A surface that mixes exposed hydrocarbon with polar and charged groups sets a binder two tasks at once: covering the greasy parts while leaving every polar group either a partner or access to water. The polymerase beta nucleotidyltransferase domain-containing protein of Halarsenatibacter silvermanii presents such a surface, approached here by a 113-residue nanobody. All structures and binding effects are model predictions, and experiments might show otherwise.

Target sequence: MKNVIPRDHQDQVDKAVEILKEAGCDEIYVYGSILDKDKESSDIDLAVKGCPPDKFFKVYSELMFALDYPVDLIDLDRDKDFAEYLMSKGKLLNVS

Starting nanobody: QVQLVESGGGLVQPGRSLRLSCAASGYISSIKIIAWYRQAPGKQRELVASIVDDGDTMYADSVKGRFTISRDNGKNTVYLQMNSLKPEDTAVYYCNVRSRHYWGQGTQVTVSS

Residues are numbered sequentially along each chain, with no antibody scheme. A helical stretch of the target displays F57, Y60, M64 and F65 among the polar K58, S61 and E62, with D43, P70, V71 and D72 on neighbouring loops and a strand. The nanobody meets the helical face mainly with CDR1, CDR2 and framework L47, while CDR3 reaches the acidic flank. Each step makes one or two swaps in the template, the best design up to that point.

The first step pairs S50F in CDR2 with R98W in CDR3. Benchmarked against the template, the variant ranks far lower for predicted binding. Binder S50 ordinarily hydrogen-bonds to target S61 and rests against F65, while binder R98 lies on target Y60. The variant has no reliable placement on the target. Crowding by the large rings is plausible, but neither swap can be blamed alone, and both are dropped.

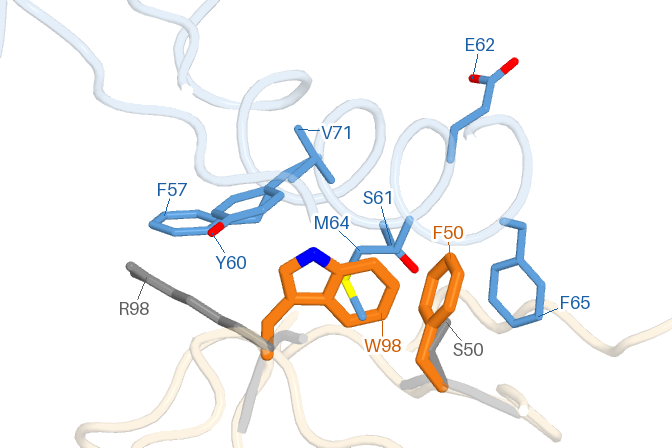
S50F and R98W laid onto the earlier pose near target F57, Y60, S61, E62, M64, F65 and V71, with old side chains gray, new ones orange and target residues blue. These views use one predicted model apiece and draw its polar contacts as dashes; the text goes by what most predictions agree on, which may be fewer bonds.

Swapped into the template, S50P severely impairs predicted binding. Proline has no hydroxyl to offer target S61, and it also constrains the backbone and removes an amide hydrogen. Either the lost hydrogen bond or a distorted CDR2 could explain why no convincing complex emerges. Serine stays.

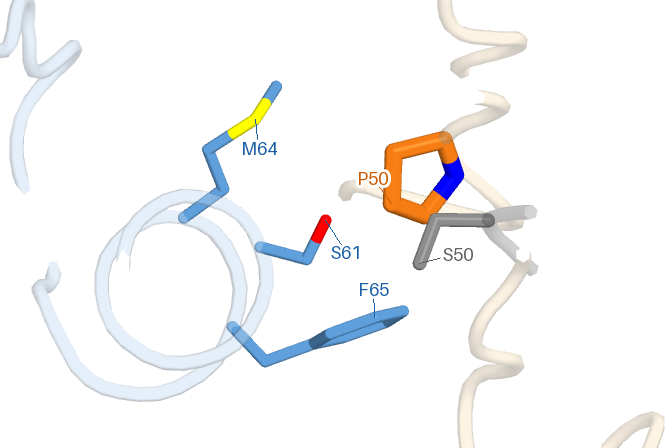
S50P beside target S61, M64 and F65.

Here R98V is examined, and modelled binding is essentially unaffected. Valine keeps the contact with target Y60 and adds M64. Elsewhere in CDR3, S99 gains hydrogen bonds to target Y60 and D72, while binder R100 loses its salt bridge to target D43. These shifts may cancel, and the long cationic side chain at position 98 appears dispensable. The template is unchanged.

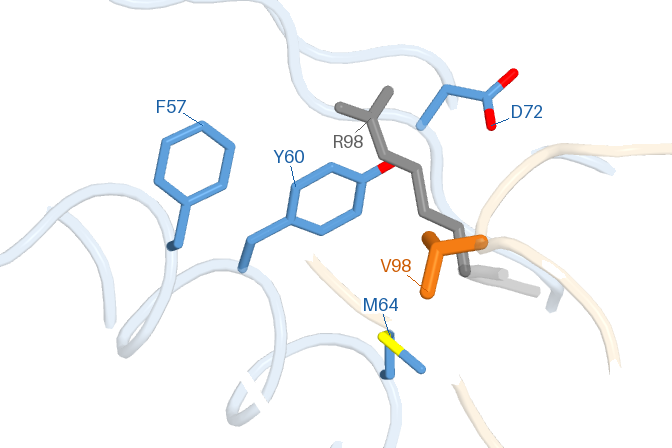
R98V with target F57, Y60, M64 and D72.

Introduce M58S in CDR2 with R100N in CDR3, and the result is a steep decline in predicted binding. Binder M58 stretches across target S61, E62 and F65, while binder R100 pairs with target D43 and D72 and leans on P70. Shortening both removes nonpolar surface and a positive charge, and the binding geometry becomes uncertain. This step cannot apportion the damage, and neither swap is kept.

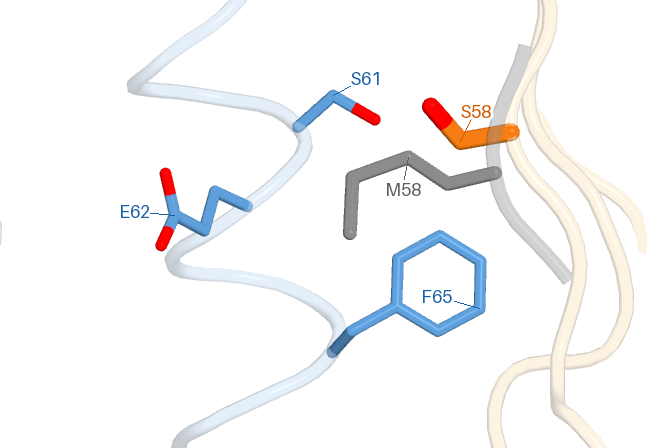
M58S next to target S61, E62 and F65.

Compared with the template, the CDR3 variant S99D ranks higher for predicted binding. The serine hydrogen-bonds to the backbone of target V71, whereas the aspartate makes no lasting contact with the target. The contacts therefore do not explain the gain, though an effect on the shape of the loop is conceivable. S99D joins the template.

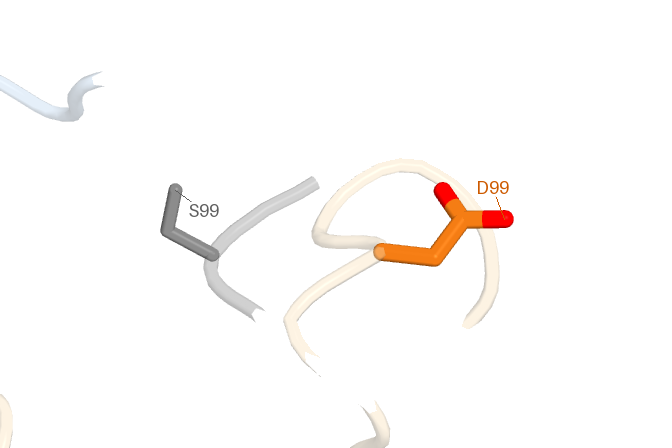
S99D, with the old binder laid onto the new pose and no target residue near enough to draw.

Placed in this new template, R100L leaves computed binding about where it was. Arginine's salt bridges to target D43 and D72 vanish, along with its contact with P70, and leucine finds no steady partner. Binder R98 gains a hydrogen bond to target Y60, which may compensate. Salt bridges can also be worth little overall, because the charges must shed water to pair. R100 is retained.

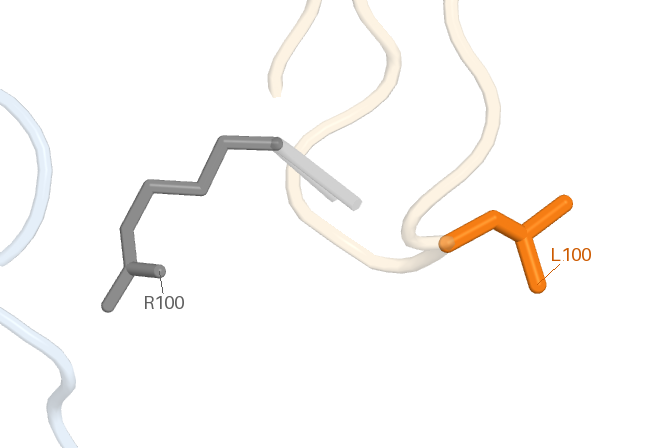
R100L, with the old binder superposed on the new pose and no target residue within drawing range.

The next step examines S50I, and predicted binding is greatly diminished. A branched hydrocarbon might seem a good neighbour for target F65, but it gives up the hydrogen bond to target S61 and demands more room, and the complex can no longer be modelled with confidence. Together with the proline result, this suggests that the position depends on serine's small size, its hydroxyl, or both. The swap is discarded.

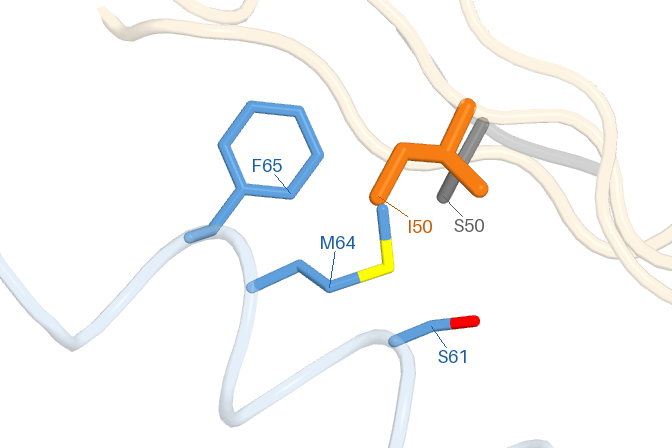
S50I alongside target S61, M64 and F65.

Introduce V52I in CDR2 together with R98N in CDR3, and predicted binding improves. Valine touches target F57, and isoleucine, longer by one carbon, reaches K58 as well. Asparagine stays against target Y60 and hydrogen-bonds to it. Fuller packing and a compact polar partner for the tyrosine are both reasonable sources of the gain, but their shares are unknown. Both swaps enter the template.

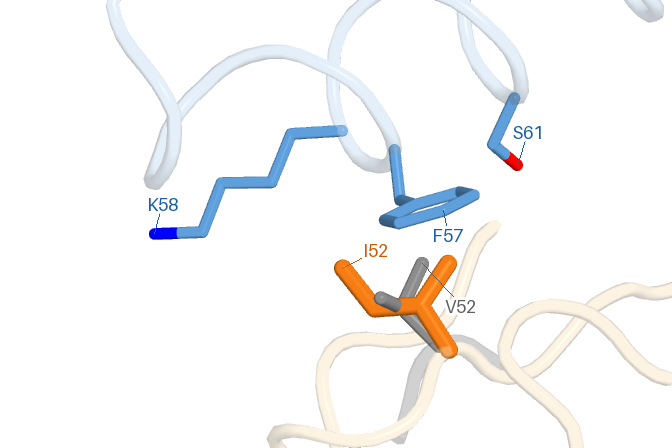
V52I with target F57, K58 and S61.

Set against the template, the CDR2 variant Y59S ranks about equally for predicted binding. Tyrosine only grazes target F65, and serine does the same. The ring seems to contribute little at this edge of the interface, and the template keeps Y59.

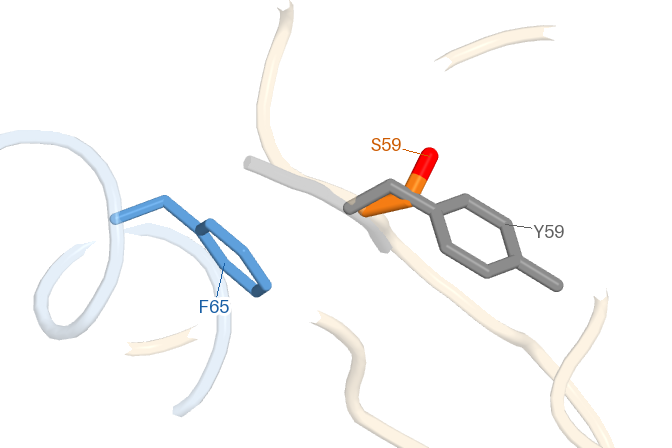
Y59S near target F65.

Swapped into the template, I52E sharply weakens modelled binding. Isoleucine lies against target F57 and K58, whereas the glutamate variant has no well-defined position on the target. The nearby lysine might appear to invite an acid, but the cost of pressing a carboxylate against a phenyl ring probably outweighs any ion pairing. I52 stays.

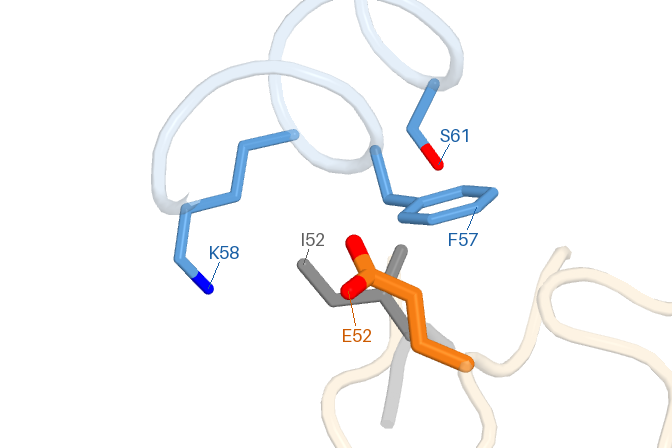
I52E beside target F57, K58 and S61.

Here the swap is A35L in CDR1, and predicted binding is enhanced. Alanine scarcely reaches target M64, while leucine packs against it. Methionine's flexible, nonpolar side chain suits an aliphatic neighbour, so the gain likely comes from filling spare space. It arrives even though binder N98 loses its packing against target Y60. L35 is carried forward.

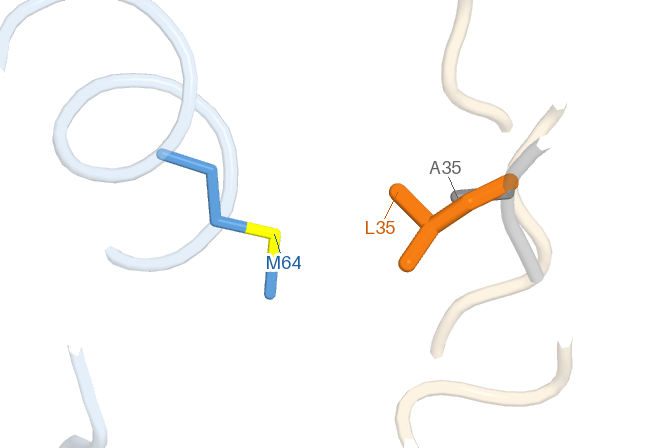
A35L with target M64.

Combine K32E in CDR1 with I52E in CDR2, and what follows is a large drop in predicted binding. Both original side chains rest on target F57, the lysine presumably through its methylene groups, and with acids in their place no dependable complex is found. I52E was already very damaging alone, so this step says little about K32E beyond its failure to rescue the design. Neither swap is adopted.

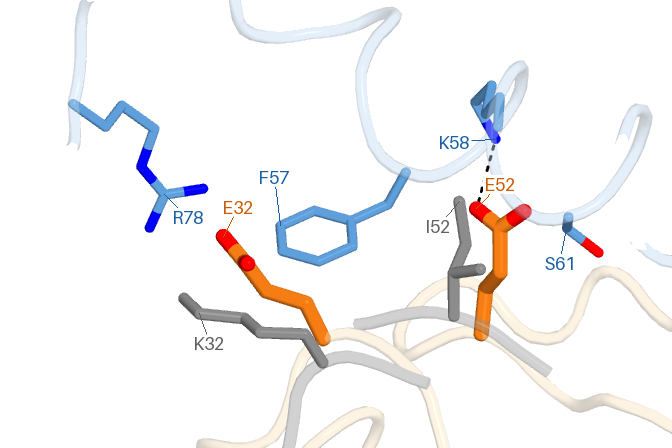
K32E and I52E among target F57, K58, S61 and R78.

Benchmarked against the template, the CDR2 variant D53H comes out roughly level in predicted binding. Aspartate merely brushes target F57, while histidine settles against it. The added contact brings no evident benefit, perhaps because it lies at the rim, and D53 remains.

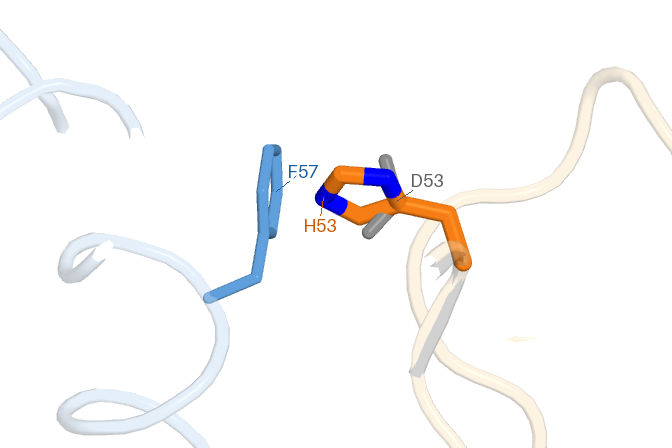
D53H next to target F57.

Made together in the template, L35Y and S50G strongly impair expected binding. The leucine that fits against target M64 gives way to a larger, stiffer side chain, and glycine cannot reproduce serine's side-chain contacts with target S61 and F65. No trustworthy arrangement of the two proteins results. Crowding at binder position 35, a missing hydroxyl at 50, or both could be responsible, and the pair is dropped.

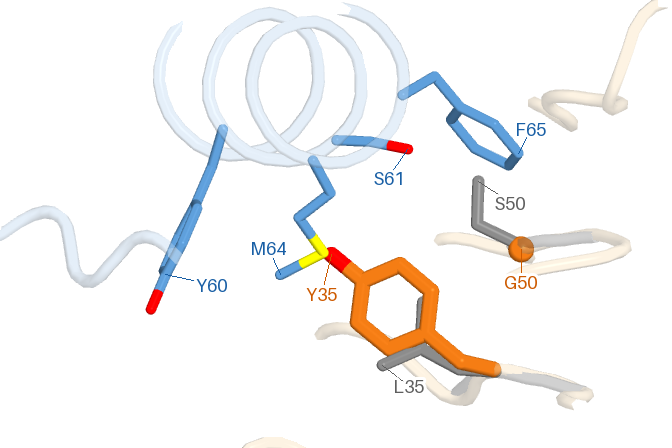
L35Y and S50G laid onto the earlier pose, with target Y60, S61, M64 and F65.

This step examines D56Y with Y59R, both in CDR2, and computed binding is little affected. Binder position 56 trades a salt bridge with target K58 for packing on that lysine and a hydrogen bond to target E62. Arginine at 59 remains as marginal to target F65 as tyrosine was. One set of contacts may substitute for the other, although opposing effects of the two swaps cannot be excluded. The template stands.

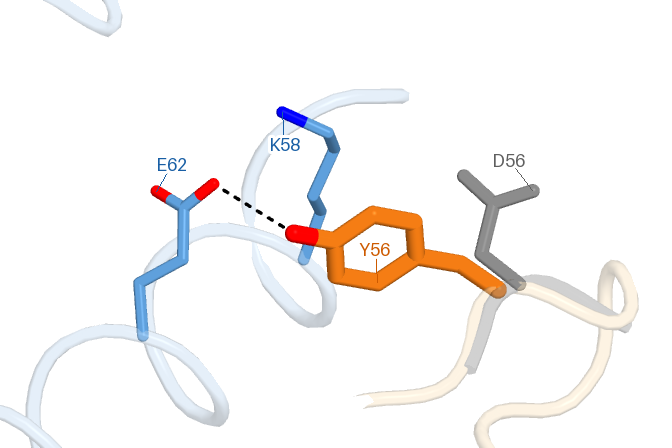
D56Y with target K58 and E62.

Introduce Y59W, and predicted binding declines. Tryptophan, like tyrosine, makes only glancing contact with target F65, so the contacts offer no explanation. The larger ring might disturb neighbouring residues of the nanobody itself. The swap is not kept.

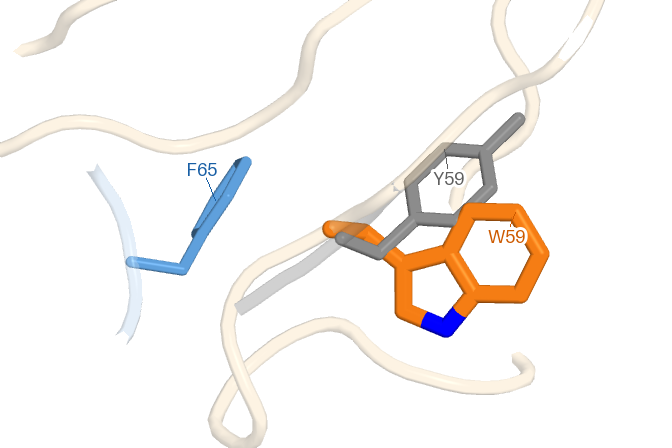
Y59W beside target F65.

The best design overall carries A35L, V52I, R98N and S99D. It ranks far above the starting nanobody in predicted binding, and its interface is modelled with confidence.

Final nanobody: QVQLVESGGGLVQPGRSLRLSCAASGYISSIKIILWYRQAPGKQRELVASIIDDGDTMYADSVKGRFTISRDNGKNTVYLQMNSLKPEDTAVYYCNVNDRHYWGQGTQVTVSS

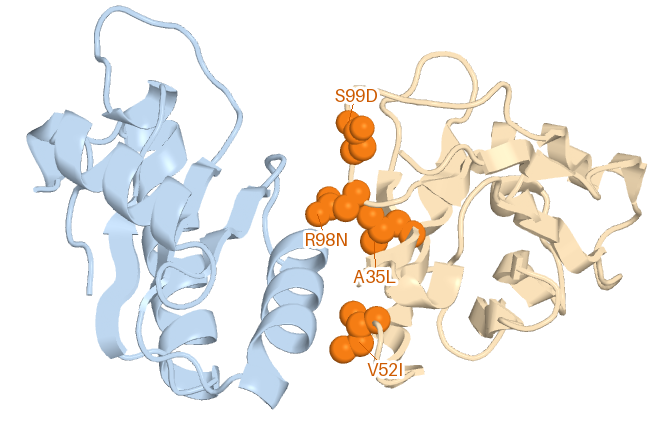
The whole final complex, with the target pale blue, the binder pale orange and the side chains that differ from the start as orange spheres.

The predictions favor a binder that covers the target's helical face with closely fitted nonpolar side chains. Binder I33 spans target F57, Y60 and M64, and leucines at binder positions 35 and 47 also cover M64. Binder K32 and an aliphatic residue at 52 meet target F57, while binder L47, M58 and A60 gather around target F65. Among these positions, the leucine at 35 has the clearest individual benefit, whereas the roles of I33, L47 and A60 rest on the modelled structure alone.

Within that cover, the predictions favor small polar partners for the target's polar residues: serine at binder position 50 for target S61, and asparagine at 98, adopted together with isoleucine at 52, for target Y60. Aspartate is preferred to serine at binder position 99, for reasons the contacts leave open. The salt bridges of binder D56 and R100 appear replaceable, and position 53 tolerates histidine. The changes to avoid in the binder are replacing S50, placing an acid at 52 and putting tryptophan at 59. Shortening M58 and placing large aromatic rings at 35 or 98 also deserve caution, though each is seen to lower predicted binding only in company with another swap.